Side-chain replacements in a nanobody against a PsiF repeat-containing protein

Target, a PsiF repeat-containing protein from Pseudogulbenkiania: MRQKHGLSGLCALLLAASVGAQPWQAGPDNTPGWKMMTPEERSEHIKTMHSFTSLESCQAYLKQHRDQMQQRAKSRHMRSLGRMRHDPCQQMKAMGQFKPAP

Starting nanobody: QVQLQESGGGLVQAGGSLRLSCAASEHTFSIVFMGWFRQAPGKEREFVAAINWNVGSTYYADSVKGRFTISRDNAKRTQYLQMSSLKPEDTAVYYCAAGPGILSPREAAGYSYWGQGTQVTVSS

Computed backbone of the complex, before any changes:
Amino acid sequence: MRQKHGLSGLCALLLAASVGAQPWQAGPDNTPGWKMMTPEERSEHIKTMHSFTSLESCQAYLKQHRDQMQQRAKSRHMRSLGRMRHDPCQQMKAMGQFKPAP
Amino acid sequence: QVQLQESGGGLVQAGGSLRLSCAASEHTFSIVFMGWFRQAPGKEREFVAAINWNVGSTYYADSVKGRFTISRDNAKRTQYLQMSSLKPEDTAVYYCAAGPGILSPREAAGYSYWGQGTQVTVSS
Repeated sequence: MRQKHGLSGLCALLLAASVGAQPWQAGPDNTPGWKMMTPEERSEHIKTMHSFTSLESCQAYLKQHRDQMQQRAKSRHMRSLGRMRHDPCQQMKAMGQFKPAP
Repeated sequence: QVQLQESGGGLVQAGGSLRLSCAASEHTFSIVFMGWFRQAPGKEREFVAAINWNVGSTYYADSVKGRFTISRDNAKRTQYLQMSSLKPEDTAVYYCAAGPGILSPREAAGYSYWGQGTQVTVSS
């Protein structure tokens, strides 16, 4: 981020935090199967998480995402996914970052 | 139960164009991607194009990139595949698909609903 802007205010949004206005971010604590996801999968997941207008639609998507990641873990002979430390749909709701309903 | 209905297939000369449409009978939260797959006689079904229904991001097979364009009209629950510069090797049954597509929108396994298919034939 720093090298792309010559400036940039948001960085990692790294140094000076704005009050309560930070965008929701995906990571290992709130994304089932994060370590098994490619960068393309992570990017598409983030875009999709920002597209929902309701908790219900977010939770339906998250369930399907988790189910597919559990299948991936099984096919790779890895442990079943544990519980996430943070529920990303509840995070989005609490932060007020669902899109307005059309 | 979501039902998908394709239309727009037919016979066209090489270099010509066709527009395929696929309408969904209803929306469900499990549909994040809609897409097209195709299957020629004696070949495996292959990915053609997909669109994220919510955000509009698009994906194409290399063999159609630059010639095919996928789009959507959310109000009509309809996706479109504009096919241009058609070649005889584009001849196939084209299937509309819808589903979560989460791991990869390019993989048939990520799609829960499928149309019955529409024939596209490109003659020399």

The site is a mostly helical stretch of the target. The nanobody's CDR1 loop lies near target Ala60, CDR2 near Glu44 and Ser51, and CDR3 near Tyr61 and Gln68. Numbering is sequential along each chain, not by an antibody scheme.

Nothing here is measured in a lab: structures and outcomes alike are computed. Each mutant is built on and compared with the baseline, the best design so far. All replacements are in the nanobody.

1. Val55 rests on target Lys47, and Gly110 grazes target Gln68. Are V55W and G110N a good or bad idea for binding? Result: Bad; predicted binding drops sharply, and no reliable pose emerges. Both replacements add bulk, so either may crowd the interface.

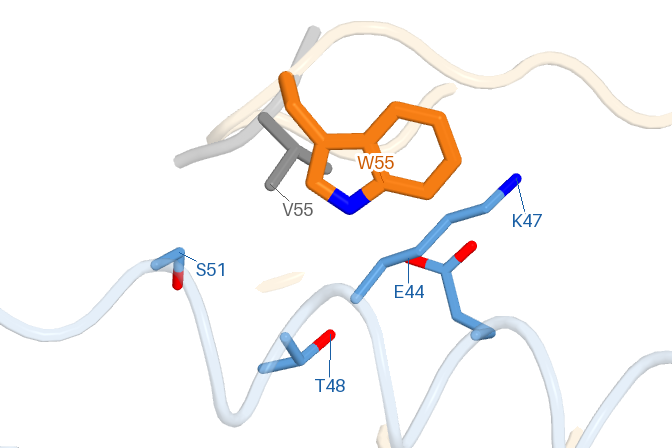
V55W near target Lys47 and Thr48, with the old side chain gray, the new one orange and target residues blue. Only one of the repeated predictions is pictured each time, with dashes for its possible hydrogen bonds; the text follows the consensus of the predictions, so the two can differ.

2. Gly99 has no steady contact, while Ile102 lies against target Tyr61, Gln64, His65 and Gln68. Would G99T with I102W hurt how the nanobody sticks? Result: No, the pair should help, and it enters the baseline. Thr99 makes no steady contact, and Trp102 keeps only Gln68. Leu103 trades target Gln68 for His65, and Ser104 gains a hydrogen bond to target Glu41, suggesting that CDR3 shifts.

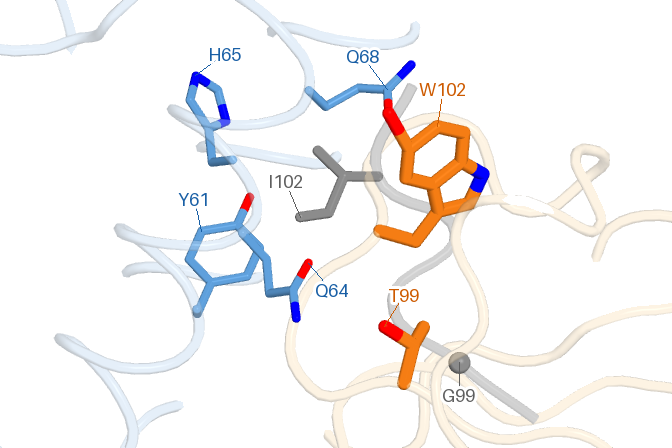
I102W and G99T, with target Tyr61, Gln64, His65 and Gln68.

3. Leu103 touches target His45, Tyr61 and His65, Ser104 hydrogen-bonds to target Glu41 and Arg72, and Arg106 brushes target Glu40. Are L103R, S104Y and R106W likely to hurt the interaction? Result: Yes, badly, according to the model, which cannot place the mutant confidently. Charge and large rings may disrupt this part of CDR3.

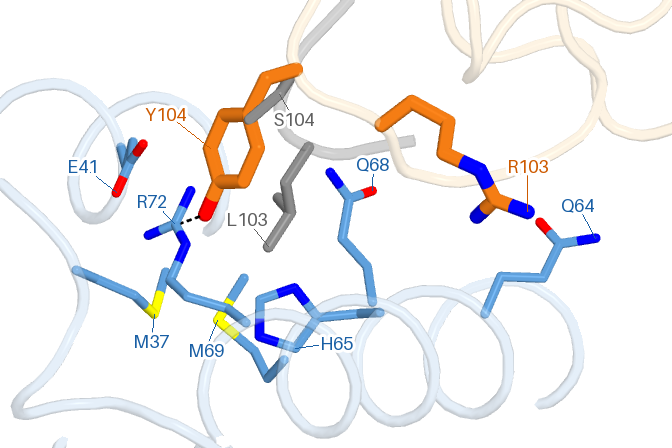
L103R and S104Y, with target Glu41, His65 and Arg72.

4. Phe33 leans on target Glu44, and Gly101 skims target Tyr61, Gln64 and His65. Is F33V with G101R a good or bad idea? Result: Bad; computed binding falls steeply, with no dependable pose. Arginine may not fit where glycine sits, though F33V could contribute.

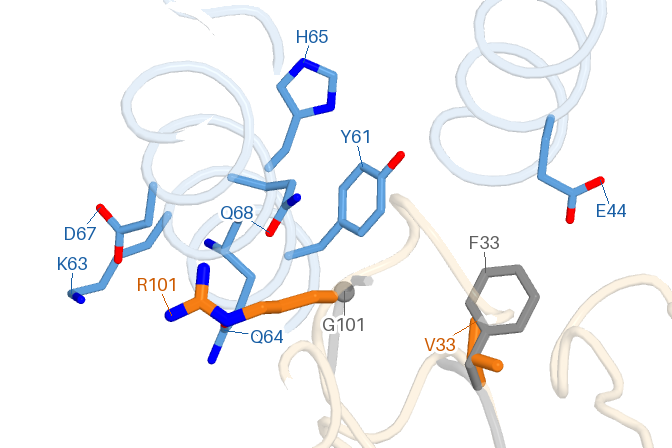
G101R and F33V overlaid on the baseline pose, with target Glu44, Tyr61 and Gln64.

5. Gly101 lies just beside target Tyr61, Gln64 and His65. Would G101N alone hurt binding? Result: Yes, it is predicted to hurt greatly, leaving the pose uncertain. The loop probably needs glycine's small size or backbone freedom here.

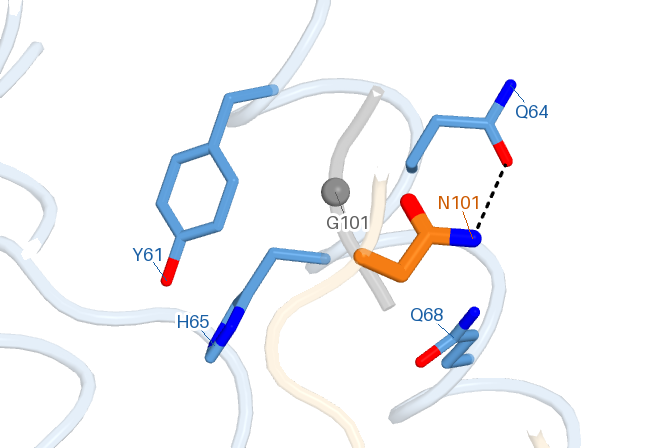
G101N beside target Tyr61, Gln64 and His65.

6. Tyr59 touches target Glu40 and Glu44 and hydrogen-bonds to the latter. Is Y59F likely to hurt the interaction? Result: No, predicted binding stays about the same, and the baseline keeps tyrosine. Phe59 still rests on Glu44, so the hydroxyl's bond appears dispensable.

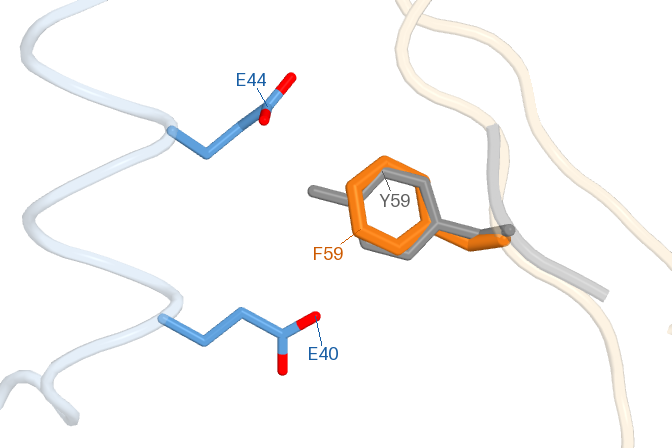
Y59F with target Glu40 and Glu44.

7. Val32 meets target Phe52 and Tyr61, Asn54 hydrogen-bonds to target Ser51, and Tyr59 holds target Glu44. Are V32L, N54K and Y59G a good or bad idea? Result: Bad; expected binding is far weaker, with no trustworthy pose. Altered nonpolar packing, a disrupted hydrogen bond or the missing ring could each be responsible.

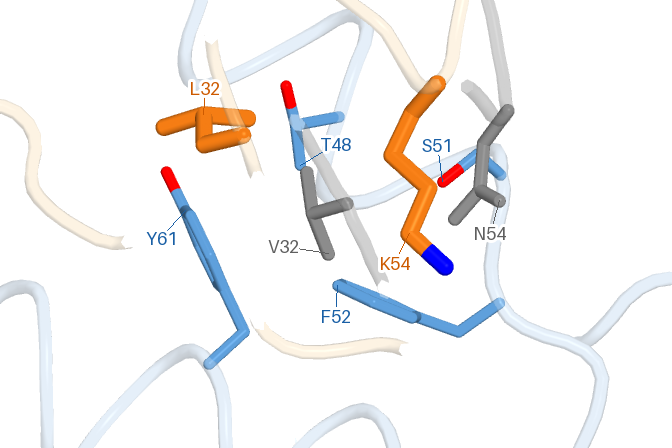
V32L and N54K, with target Ser51, Phe52 and Tyr61.

8. Ser30 grazes target Ser57, Trp102 touches target Gln68, and Leu103 lies against target His45, Tyr61 and His65. Would S30T, W102F and L103E hurt binding? Result: Yes, a large loss is predicted, and the mutant finds no convincing position. Burying glutamate in leucine's place is one plausible cost.

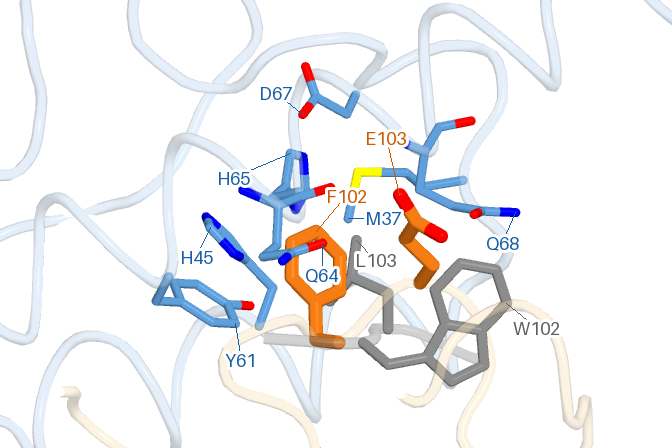
W102F and L103E overlaid on the baseline pose, with target His45, Tyr61, His65 and Gln68.

9. Trp102 rests only on target Gln68. Is restoring isoleucine with W102I likely to hurt the interaction? Result: No, it should help greatly, and it is carried forward. Ile102 now nestles among target Glu41, Glu44, His45, Thr48 and Tyr61. Leu103 regains target Gln68, while Ser104 loses its bond to Glu41. A compact, branched side chain seems to fit between the helices. Only G99T now separates this design from the start, so threonine earns credit, perhaps for shaping the loop.

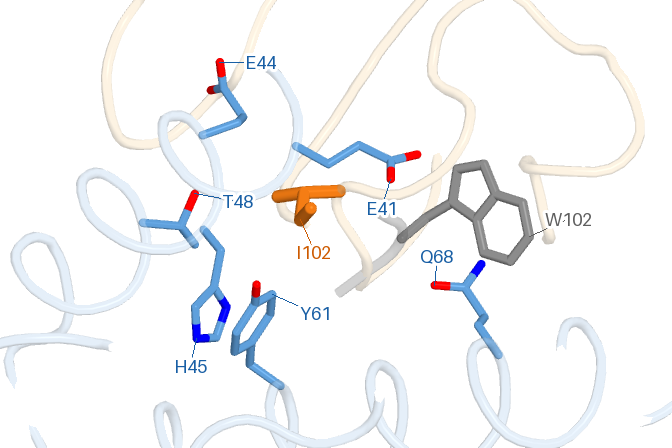
W102I with target Glu41, Glu44, His45, Thr48, Tyr61 and Gln68.

10. Ile102 sits between target His45, Tyr61 and their neighbors. Is I102F a good or bad idea? Result: Bad; modelled binding drops sharply. Phe102 loses that packing and makes only a backbone hydrogen bond to target Gln68. Like tryptophan, it seems too broad for the niche.

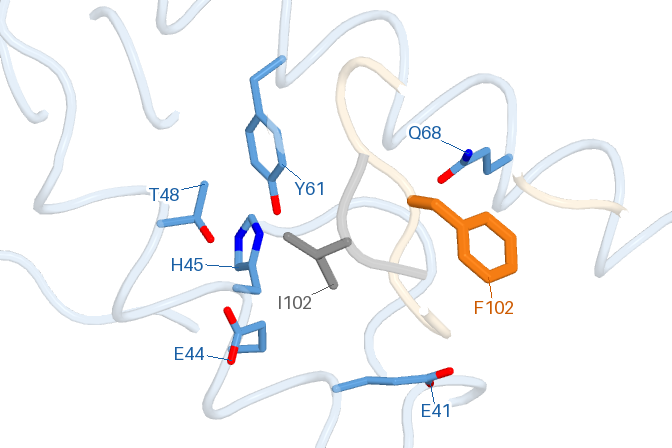
I102F with target His45, Thr48, Tyr61 and Gln68.

11. Asn52 hydrogen-bonds to target Glu44 and Thr48, Val55 touches target Lys47, and Tyr59 bonds to Glu44. Would N52I, V55I and Y59E hurt binding? Result: Yes, they are predicted to hurt severely, and no firm pose appears. Isoleucine cannot make asparagine's side-chain bonds, and Glu59 may repel the target's glutamates.

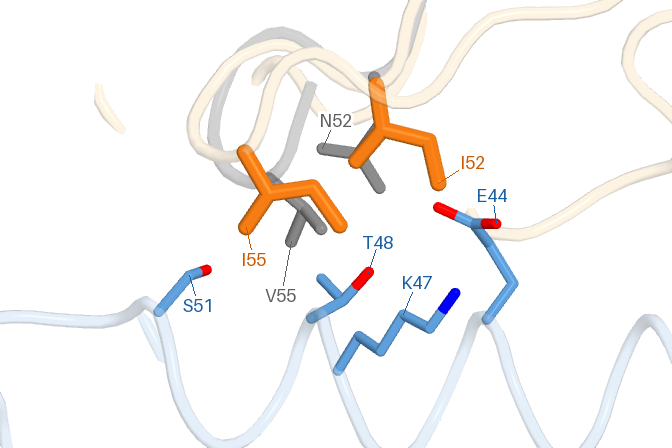
V55I and N52I overlaid on the baseline pose, with target Glu44, Lys47 and Thr48.

12. Phe29 covers target Ser57 and Ala60, Tyr59 meets target Glu40 and Glu44, and Ile102 sits by target His45 and Tyr61. Are F29W, Y59G and I102Y likely to hurt the interaction? Result: Yes, predicted binding is much poorer and the pose unresolved. This fits the trouble with rings at 102, although the other replacements may share the blame.

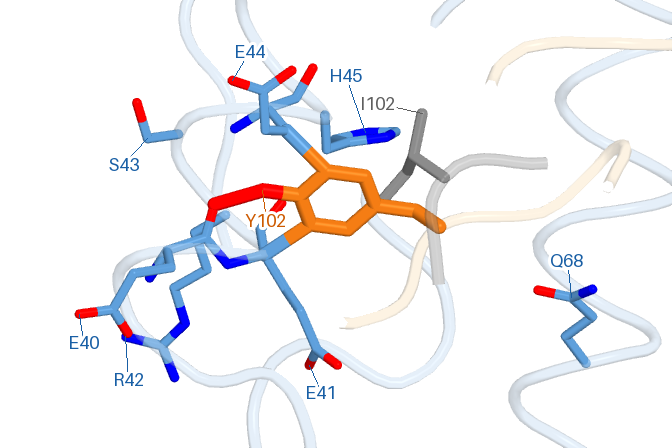
I102Y with target Glu41, Glu44, His45 and Gln68.

13. Phe29 touches target Ser57 and Ala60, and Ser112 brushes target Gln64. Is F29L with S112M a good or bad idea? Result: Neither, really; predicted binding holds steady and the baseline stands. Leu29 has no steady contact, Met112 only grazes Gln64, and Tyr59 stops packing against target Glu44. The ring at 29 seems to matter little.

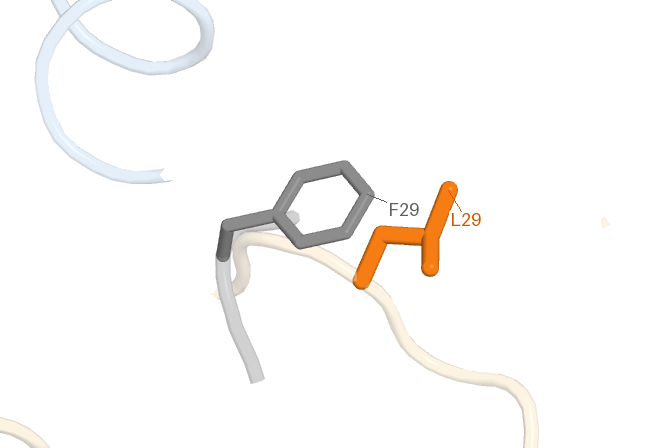
F29L with the old nanobody overlaid on the new pose and no target residue near enough to draw.

14. Asn52 and the nanobody's Ser57 hydrogen-bond to target Glu44, Asn52 also to Thr48, and Leu103 touches target Glu41, His65, Gln68 and Met69. Would N52V, S57G and L103A hurt binding? Result: Yes, a steep decline is predicted, with no credible pose. Polar groups and nonpolar bulk go together, so their costs cannot be separated.

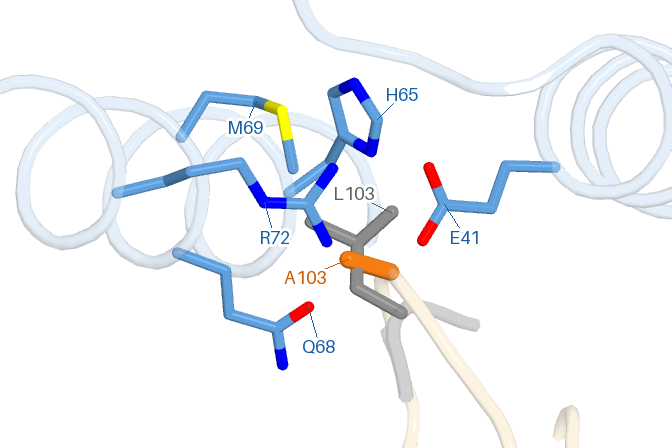
L103A with target Glu41, His65, Gln68 and Met69.

15. Phe33 rests on target Glu44, while Gly110 and Ser112 skim target Gln68 and Gln64, respectively. Are F33L, G110Q and S112R likely to hurt the interaction? Result: No, they should help, and all join the baseline. Gln110 hydrogen-bonds to Gln68 and Arg112 to Gln64, while Val32 picks up target Phe52. Leu33 has no steady contact, Tyr59 loses its packing, and Arg106 loses a salt bridge to target Glu40. Longer polar side chains reaching the glutamines may outweigh these losses.

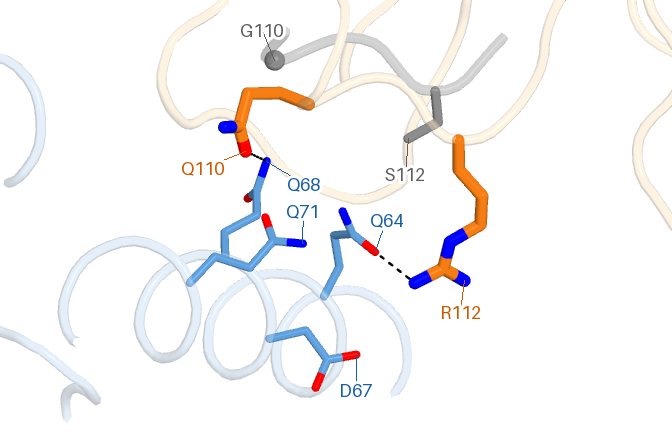
G110Q and S112R, with target Gln64 and Gln68.

16. Ser30 grazes target Ser57, Trp53 has no steady contact, and Pro100 touches target Gln64. Are S30N, W53L and P100L a good or bad idea? Result: Good; predicted affinity rises, and all are kept. Asn30 lies on target Ser57 and Ala60, Leu100 spans Ala60 and Gln64, and Leu53 has no steady partner. Gln110 adds a backbone bond to target Gln68, while Arg112 loses its bond to Gln64. Fuller coverage around Ala60 may explain the gain.

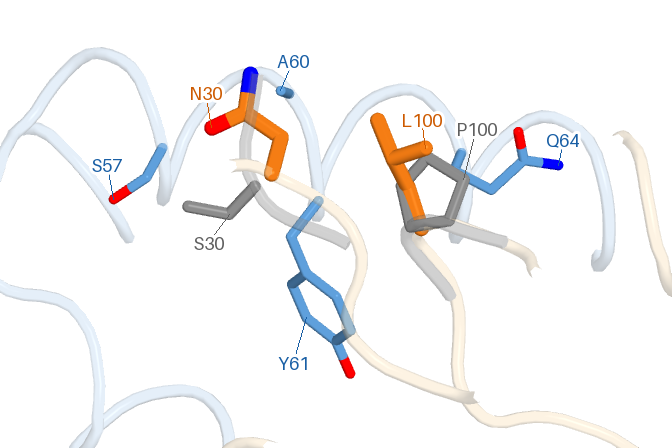
P100L and S30N, with target Ser57, Ala60 and Gln64.

17. Gly101 skims target Tyr61, Gln64 and Gln68, Ile102 touches target Glu44, His45, Thr48 and Tyr61, and Leu103 meets target Glu41, His65, Gln68 and Met69. Would G101N, I102K and L103S hurt binding? Result: Yes, they are expected to hurt greatly, and the pose becomes unreliable. G101N was damaging alone, and polar replacements probably weaken the neighboring packing too.

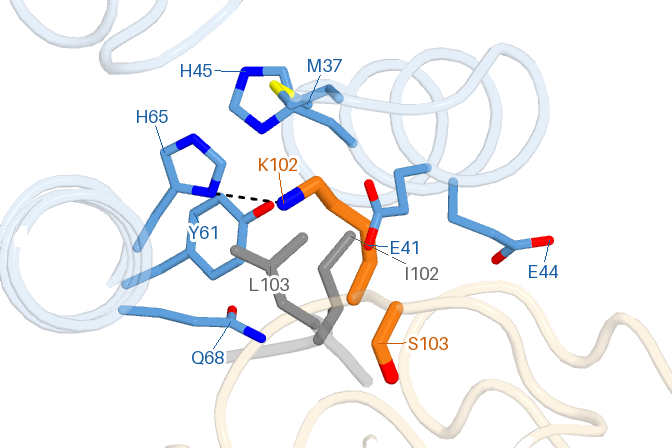
I102K and L103S, with target His45, Tyr61 and His65.

18. Asn30 lies on target Ser57 and Ala60. Is N30Y likely to hurt the interaction? Result: No, predicted binding is about unchanged, and asparagine stays. Tyr30 also reaches target Glu56, while Ile102 loses target Thr48. This edge seems to tolerate a ring without rewarding it.

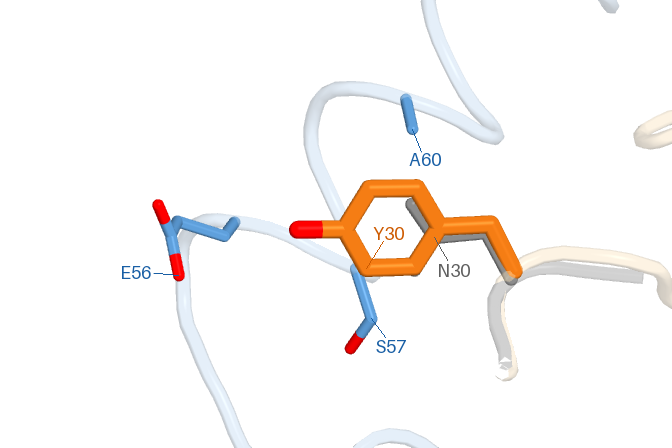
N30Y with target Glu56, Ser57 and Ala60.

The best design is mutant 16, carrying S30N, F33L, W53L, G99T, P100L, G110Q and S112R. Its modelled interface is confident, and its predicted binding is far better than at the start.

Final nanobody: QVQLQESGGGLVQAGGSLRLSCAASEHTFNIVLMGWFRQAPGKEREFVAAINLNVGSTYYADSVKGRFTISRDNAKRTQYLQMSSLKPEDTAVYYCAATLGILSPREAAQYRYWGQGTQVTVSS

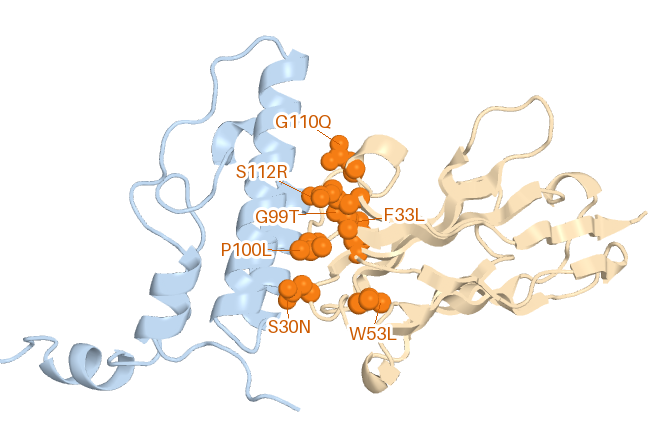
The final complex, with the target pale blue, the nanobody pale orange and side chains that differ from the start as orange spheres.

The predictions favor a CDR3 with threonine at 99, glycine at 101 and aliphatic side chains at 102 and 103. Ile102 fits among target Glu44, His45, Thr48 and Tyr61, and Leu103 lies against target His65 and Met69.

Around this core, the favored design keeps small polar partners: nanobody Asn52 and Ser57 for target Glu44, Asn54 for target Ser51, and Ser104 for target Arg72. Val32 and Val55 cover target Phe52 and Lys47. Asn30 and Leu100 near target Ala60, and Gln110 bonding to target Gln68, accompany predicted gains, though none is tested alone.

Positions 29 and 30 and the hydroxyl of Tyr59 look forgiving. The predictions argue most clearly against enlarging Gly101 or putting a ring at 102. Replacing Asn52 or Leu103 also looks risky, on evidence from combined replacements only.